Designing an antibody Fv against a bacterial disulfide oxidoreductase

Target sequence: MNNSGPITADMTIAEVLQRYPEAEKTLDKYKLHCVGCEVASLETVAVGAATHGVEDLQELLKDLNAAINS

Starting Fv: VH: EVQLVESGGGLVKPGGSLRLSCAASGFTFSKNWMNWVRQAPGKGLEWVGRIDIKARGYPTDYAAPVKGRFTISRDDSKNTLYLQMNSLKSEDTAVYYCTTPDPQYPFVLRFAYWGQGTLVTVSS VL: QSVLTQPPSVSGAPGQRVTISCTGSSSIINDYSTVYWYQQLPGTAPKLIIYGNDQRASGVPDRFSASKSGPSASLAITGLQAEDEADYYCQSNDYSRGIKVVFGTGTKVTVL

The two are predicted to dock like this:
């Protein structure tokens, strides 16, 4: 639990996937994972949520952290 | 060699207007978020606003005290960030800094590079 | 209103440890937040020293460290040196209405 920080709002999509490959399915569910999308991979979770119409950032972050804690 | 140089500060009366510039060099300006941060004399840092890149249509976001009065723009062909300040108030008196993220993390609110600042004084 | 509260000042003798707290509401500092820290030497622009809650920026000595727990973040300076005398600001971002940046109220560190 405390050996790696939770996924936070300001981590980039690329950083999340590099550190936590198991988050990929959750990112795909929220339409935040685009293979080959240079700009999208540099967005933070929060920026990606705002840009791609995810209305509840807290729920996204909760789901991402649940996906890596199994 | 990232450099940011603000200019255009000065003395202005309440209700007046002023336009600040920030000349950028040493990085691909057009691919980075750009921000303004201000600091009233003897006080703390206060974020003013941010402008996004052309690829997303240059959206902006502003702190509540300045929204509707200040406009951030950029000219990517000149590597220059602007702050248009209208309806100025005494509480807008501050040193204004332009700041930008590390180019490796262009959309992260990690203010890695700062200019020297330019002083705006709003006084009757 | 979004506020990150820091003590106005802390002091220590050379070689001592000082800590600077940064507290806010759960909408600003929570388990999903990232806290940044800046050092501002007299008469200069701020300099990023900590990002990602606990990561030192390039060139920042390891006597600077930071952590975040609950609604609170902390910057620690061990082995306090005269050149550490500066103002220190935390930053967290507010996502409740767009993507807003919130700086802490600032802490003056004095080396005795």
């Amino acid at each position: 639990m405390n050996n790696s920080g939770p996924i936070t709002a300001d981590m980039t999509i690329a950083e999340v996937l590099q550190r936590y490959p198991e988050a990929e399915k959750t990112l795909d569910k929220y339409k935040l994972h685009c293979v080959g999308c240079e700009v999208a991979s540099l967005e933070t979770v929060a920026v990606g949520a705002a840009t791609h119409g995810v209305e509840d950032l807290q729920e996204l972050l909760k789901d991402l952290n649940a996906a890596i804690n199994s | 060699e990232v450099q940011l140089v603000e200019s255009g500060g000065g003395l202005v009366k309440p209700g007046g207007s002023l336009r600040l510039s920030c000349a950028a060099s040493g990085f691909t300006f057009s691919k980075n978020w750009m921000n303004w941060v201000r600091q009233a004399p003897g006080k703390g840092l206060e974020w003013v606003g941010r402008i996004d890149i052309k690829a997303r249509g240059y959206p902006t976001d502003y702190a509540a005290p300045v929204k509707g009065r200040f406009t951030i723009s950029r000219d990517d062909s000149k590597n220059t960030l602007y702050l248009q300040m209208n309806s100025l108030k005494s509480e807008d008196t501050a040193v204004y800094y332009c700041t930008t993220p590390d180019p490796q993390y262009p959309f992260v609110l990690r203010f890695a590079y700062w200019g020297q600042g330019t002083l705006v004084t709003v006084s009757s | 209103q979004s506020v990150l509260t820091q003590p106005p000042s802390v002091s220590g003798a050379p070689g001592q440890r000082v800590t600077i707290s940064c507290t806010g509401s759960s909408s600003i500092i929570n388990d999903y937040s990232t806290v940044y820290w800046y050092q501002q030497l007299p008469g200069t622009a701020p300099k990023l020293i900590i990002y990602g809650n606990d990561q030192r920026a390039s060139g920042v000595p390891d006597r600077f460290s930071a952590s975040k727990s609950g609604p609170s973040a902390s910057l620690a300076i061990t082995g306090l040196q005269a050149e550490d005398e500066a103002d220190y600001y935390c930053q967290s971002n507010d996502y409740s209405r767009g993507i807003k940046v919130v700086f802490g109220t600032g802490t003056k560190v004095t080396v005795l």

The site on the oxidoreductase combined two loop stretches, Pro6 to Thr12 and Leu42 to Thr44, with helical residues from Ala46 to Asn65. Antibody residues are marked HC (heavy chain) or LC (light chain), unmarked residues belong to the target, and numbering is sequential along each chain. All structures and binding outcomes were computed, not measured. Each variant was compared with the parent sequence, meaning the best design up to that point.

The first swap was HC R56N, in CDR-H2, where the arginine lay against Glu43 and formed a salt bridge with it. The predicted call was that binding went sharply down. No reliable bound structure emerged. Asparagine is short and neutral, so it probably could not replace the long reach to the carboxylate or the charge pairing.

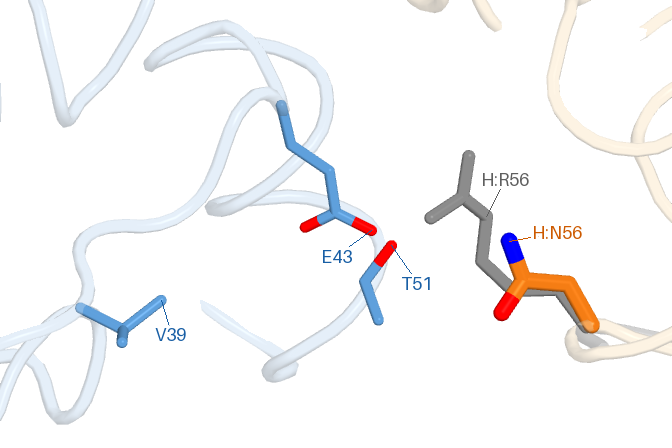
HC R56N, with the old side chain in gray, the new one in orange, and target Val39, Glu43 and Thr51 in blue. Each close-up shows one of several predicted models, with close polar atoms joined by dashes; a bond that most other predictions lack is treated as absent in the text.

LC T34I changed a CDR-L1 threonine that hydrogen-bonded to Thr8 and rested against Asp10. Honestly, the mutant looked like a big step backward in predicted binding. The Fv could not be placed with confidence. Isoleucine keeps threonine's branched shape but has no hydroxyl, which suggested that the polar group mattered.

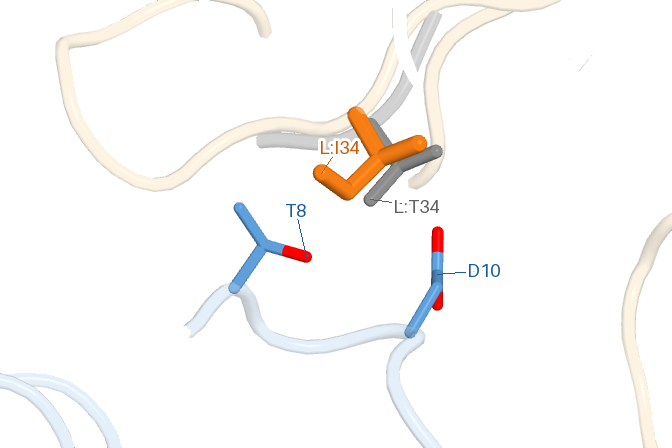
LC T34I overlaid on the parent pose, beside Thr8 and Asp10.

LC T34L replaced the same threonine, the partner of Thr8 and Asp10, with leucine. The modelled effect on binding was strongly negative, and the pose was again uncertain. Moving the branch point did not help, probably because neither hydrocarbon side chain could hydrogen-bond to this polar loop.

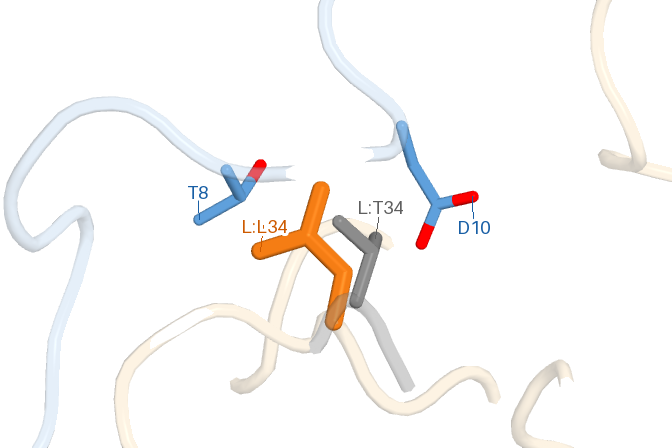
LC T34L beside Thr8 and Asp10.

LC Y36R removed a CDR-L1 tyrosine that hydrogen-bonded to Asp10. Predicted binding was far worse than that of the parent sequence, with no dependable pose. Arginine might seem a natural partner for aspartate, but its flexible chain may have failed to hold a donor where the rigid ring did.

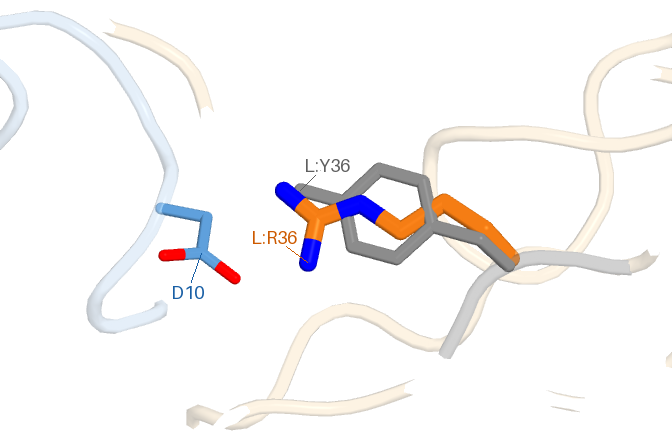
LC Y36R overlaid on the parent pose, near Asp10.

HC F107Y added a hydroxyl to a CDR-H3 phenylalanine that sat against Val39 and Leu42. The computed call was that binding went down. The tyrosine kept Leu42 but traded Val39 for Glu43, while LC Tyr32 picked up Lys62. The hydroxyl may have drawn the ring away from a hydrophobic patch without earning a hydrogen bond in return.

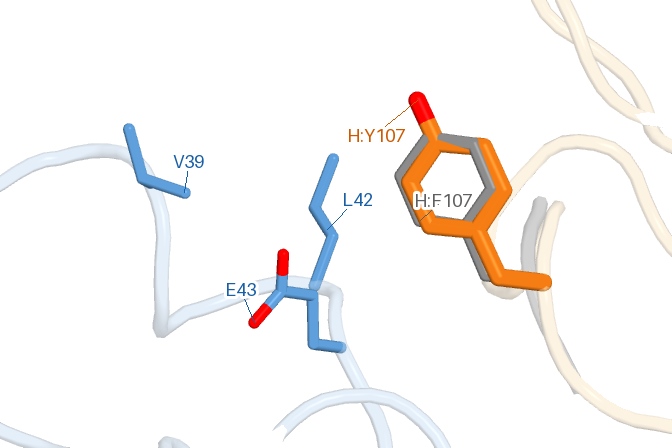
HC F107Y with Val39, Leu42 and Glu43.

LC Y32L altered a CDR-L1 tyrosine that leaned on Leu61 and made a backbone-to-backbone hydrogen bond with Ala9. In the prediction, this mutant looked like a step backward. Leucine touched only Gln58, and LC Tyr95 lost its hydrogen bond to Asp10. Asp10 gained a salt bridge and a backbone hydrogen bond from HC Arg110, plus packing from LC Tyr36, but these apparently did not make up for the loosened CDR-L1.

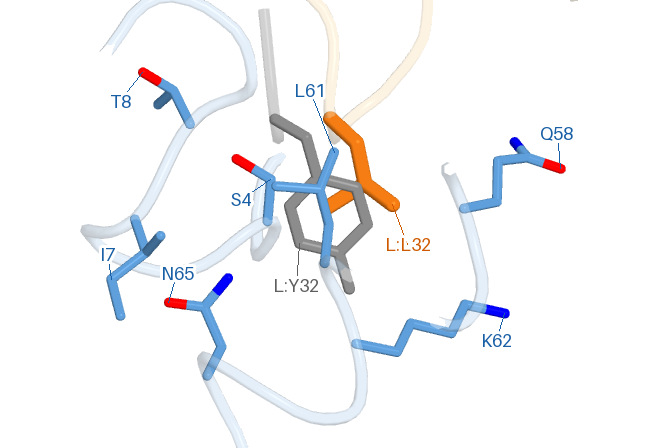
LC Y32L with nearby target residues, including Gln58, Leu61 and Asn65.

LC T34D put a carboxylate in place of the threonine that bonded to Thr8 and touched Asp10. The predicted effect on binding was positive, and this variant became the parent sequence. Aspartate kept both interactions and added packing against Thr8. A small hydrogen-bonding side chain seemed to suit the spot, although the contacts did not fully explain the gain, since the swap also set a negative charge close to that of Asp10.

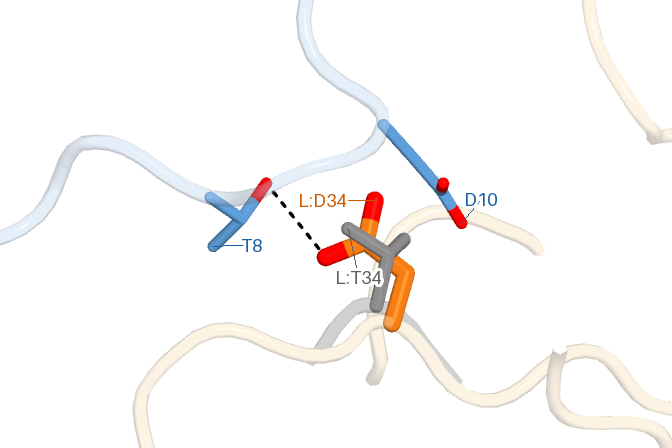
LC T34D beside Thr8 and Asp10.

LC Y32F took the hydroxyl off the tyrosine that, in the new parent sequence, contacted Leu61 and Asn65 and bonded to Ala9 through its backbone. Modelled binding was much worse than the parent's. Phenylalanine kept the Ala9 bond and Leu61, but left Asn65 and touched Asn3 and Gln58. The hydroxyl may have helped seat the ring, though it had shown no hydrogen bond of its own and the contacts hardly accounted for so large a drop.

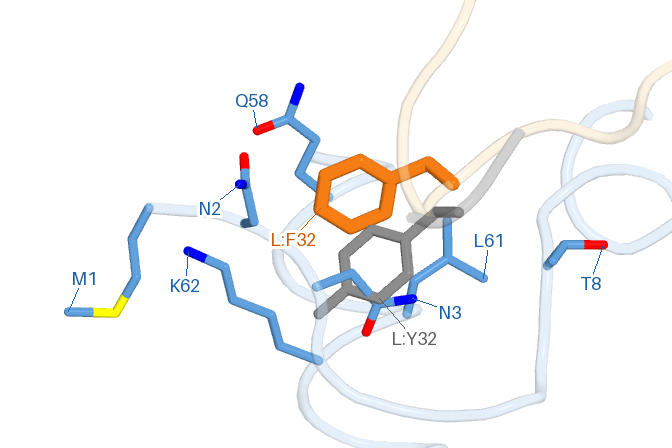
LC Y32F with nearby target residues, including Asn3, Gln58 and Leu61.

LC I99A trimmed a CDR-L3 isoleucine that packed against Val47. The call from the prediction was that binding fell steeply. No trustworthy complex was obtained. A lone methyl group probably left the hydrophobic helix surface around Val47 uncovered.

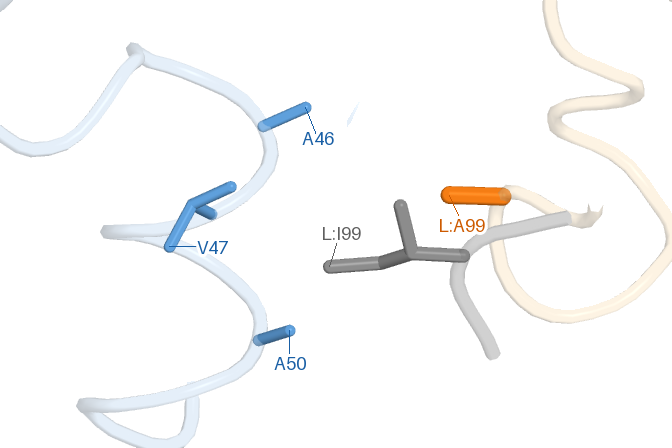
LC I99A overlaid on the parent pose, facing Ala46, Val47 and Ala50.

LC N93Y enlarged a CDR-L3 asparagine that hydrogen-bonded to Asp10. Honestly, the modelled mutant looked like a major setback. The tyrosine lay against Ala46 instead, and LC Tyr95 also lost its bond to Asp10. New contacts with Asp10 came from HC Arg110, LC Asp34 and LC Tyr36, so the bulky ring had probably forced a less favorable arrangement around that residue.

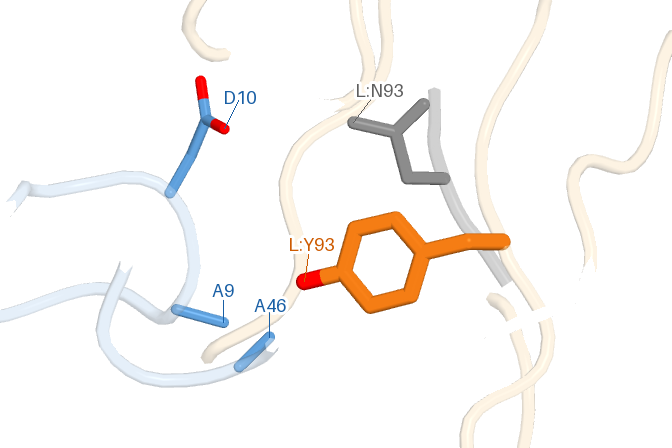
LC N93Y with Ala9, Asp10 and Ala46.

LC Y95H changed a CDR-L3 tyrosine that packed against Ala9, Ala46 and Leu57 and hydrogen-bonded to Asp10. The computed effect on binding was negative. Histidine kept all of these except Ala9. LC Ile99 gained Ala46, but HC Pro106 slipped off Leu42 and HC Phe107 off Val39. The smaller, more polar ring probably filled the space less well and let the Fv shift.

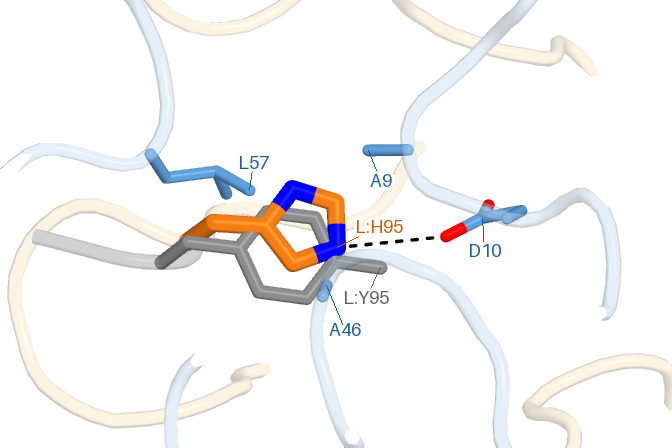
LC Y95H with Ala9, Asp10, Ala46 and Leu57.

LC Y32N put a small amide in place of the tyrosine that contacted Ala9, Leu61 and Asn65. Binding was predicted to be far poorer than that of the parent sequence, and the pose could not be settled. Asparagine was probably too short and polar to cover Leu61.

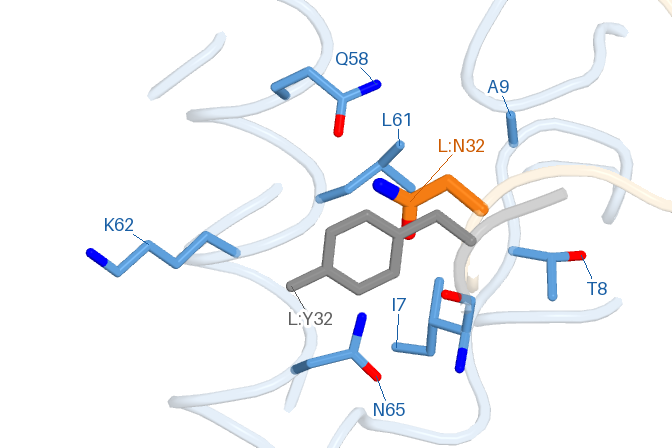
LC Y32N overlaid on the parent pose, near Ala9, Leu61 and Asn65.

LC D34P replaced the aspartate that bonded to Thr8 and packed against Thr8 and Asp10. The predicted call was a large fall in binding. Proline touched only Asp10. That residue lost its bonds to LC Asn93 and LC Tyr95, while gaining contacts with HC Arg110, including a salt bridge, and packing from LC Tyr36. Like isoleucine and leucine, proline offered Thr8 no hydrogen-bonding side chain, which likely outweighed any relief of charge repulsion.

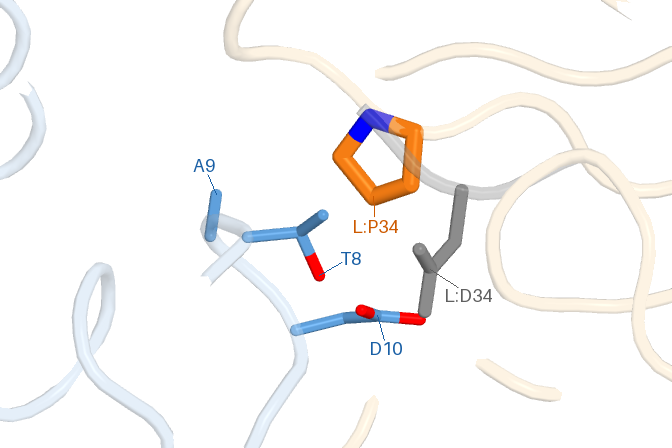
LC D34P with Thr8, Ala9 and Asp10.

LC Y32S kept a hydroxyl but removed the ring that lay on Leu61 and Asn65, at the position bonded to Ala9. As modelled, the mutant looked like a long step backward. Serine preserved the Ala9 backbone bond and hydrogen-bonded to Gln58, but the helix packing vanished and HC Phe107 lost Val39. Together with the phenylalanine result, this suggested that the position needed both ring and hydroxyl.

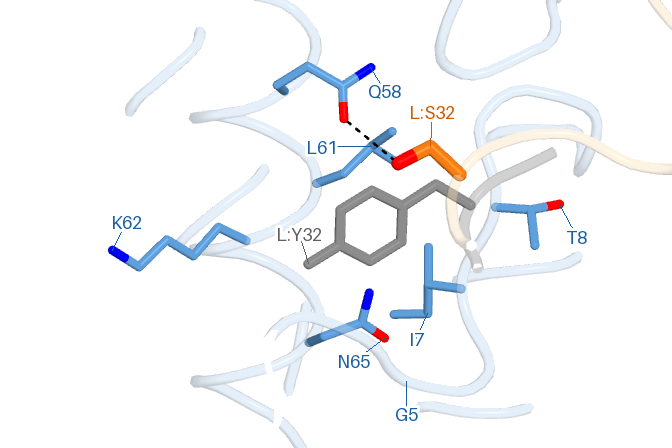
LC Y32S with nearby target residues, including Gln58, Leu61 and Asn65.

HC P106I exchanged a CDR-H3 proline that rested on Leu42. The expected effect on binding was severely negative, and no credible pose was found. Isoleucine is also hydrophobic, so the loss may have come from its greater bulk or from releasing the loop shape that proline imposed.

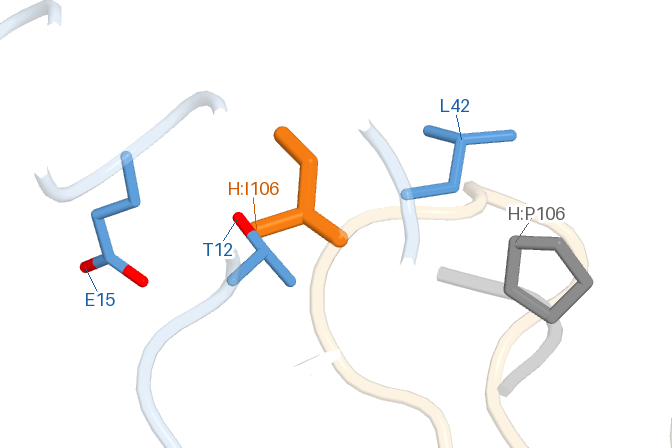
HC P106I overlaid on the parent pose, near Thr12, Glu15 and Leu42.

HC V108Q replaced a CDR-H3 valine that packed against Thr44. Predicted binding was better than that of the parent sequence, and the swap was kept. Glutamine left Thr44, packed against Asp10 and hydrogen-bonded to its backbone. The backbone of HC Leu109 also bonded to Asp10, while LC Asp34 gained bonds to the backbone of Ala9 and Asp10 and no longer had its charge close to the Asp10 carboxylate. LC Asn93 and LC Tyr95 gave up their bonds to Asp10. The longer polar side chain seemed to allow a better grip on the loop, with less repulsion.

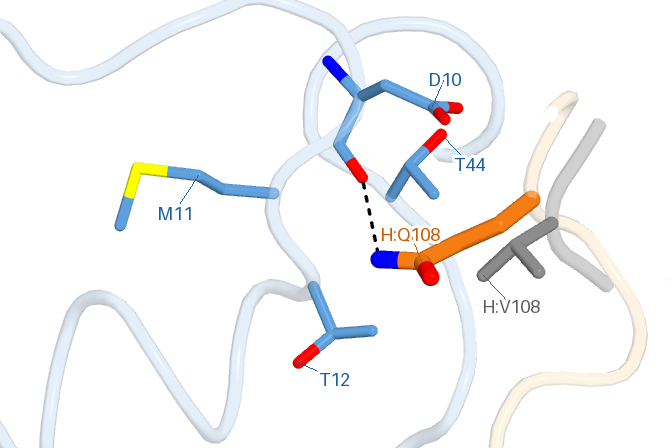
HC V108Q with Asp10, Met11, Thr12 and Thr44.

The best design overall carried LC T34D and HC V108Q. Its predicted binding was far better than that of the starting Fv, and its interface was modelled with confidence.

Final Fv: VH: EVQLVESGGGLVKPGGSLRLSCAASGFTFSKNWMNWVRQAPGKGLEWVGRIDIKARGYPTDYAAPVKGRFTISRDDSKNTLYLQMNSLKSEDTAVYYCTTPDPQYPFQLRFAYWGQGTLVTVSS VL: QSVLTQPPSVSGAPGQRVTISCTGSSSIINDYSDVYWYQQLPGTAPKLIIYGNDQRASGVPDRFSASKSGPSASLAITGLQAEDEADYYCQSNDYSRGIKVVFGTGTKVTVL

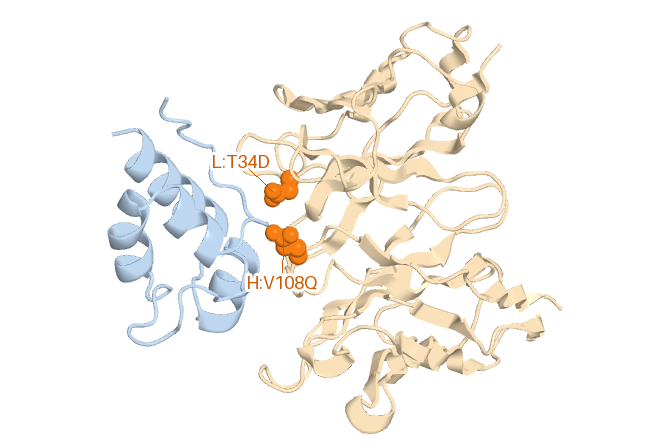
The final complex, with the target in pale blue, the Fv in pale orange and the side chains changed from the start as orange spheres.

The predictions favored a binder that surrounded the Thr8 to Asp10 loop with hydrogen bonds, to its backbone as well as its side chains. That meant a small polar residue at LC 34, with aspartate the best tried, tyrosine at LC 36 and glutamine at HC 108, aided by the HC Leu109 backbone. Around this polar center, they favored hydrophobic and aromatic cover: LC Tyr32 on Leu61, Lys62 and Asn65, LC Tyr95 on Ala9, Ala46 and Leu57, LC Ile99 on Ala46 and Val47, and HC Pro106 and HC Phe107 on Leu42. HC Trp33 also covered Val47 but was never varied. Glu43 was best served by the long, positive side chain of HC Arg56.

The predictions disfavored nonpolar residues at LC 34, a bulky ring at LC 93, smaller side chains at LC 32, LC 95 or LC 99, a hydroxyl at HC 107 and isoleucine for the proline at HC 106. Positive charge near Asp10 was no shortcut, since arginine at LC 36 fared badly and every variant that gained the HC Arg110 salt bridge was predicted to bind worse than its parent.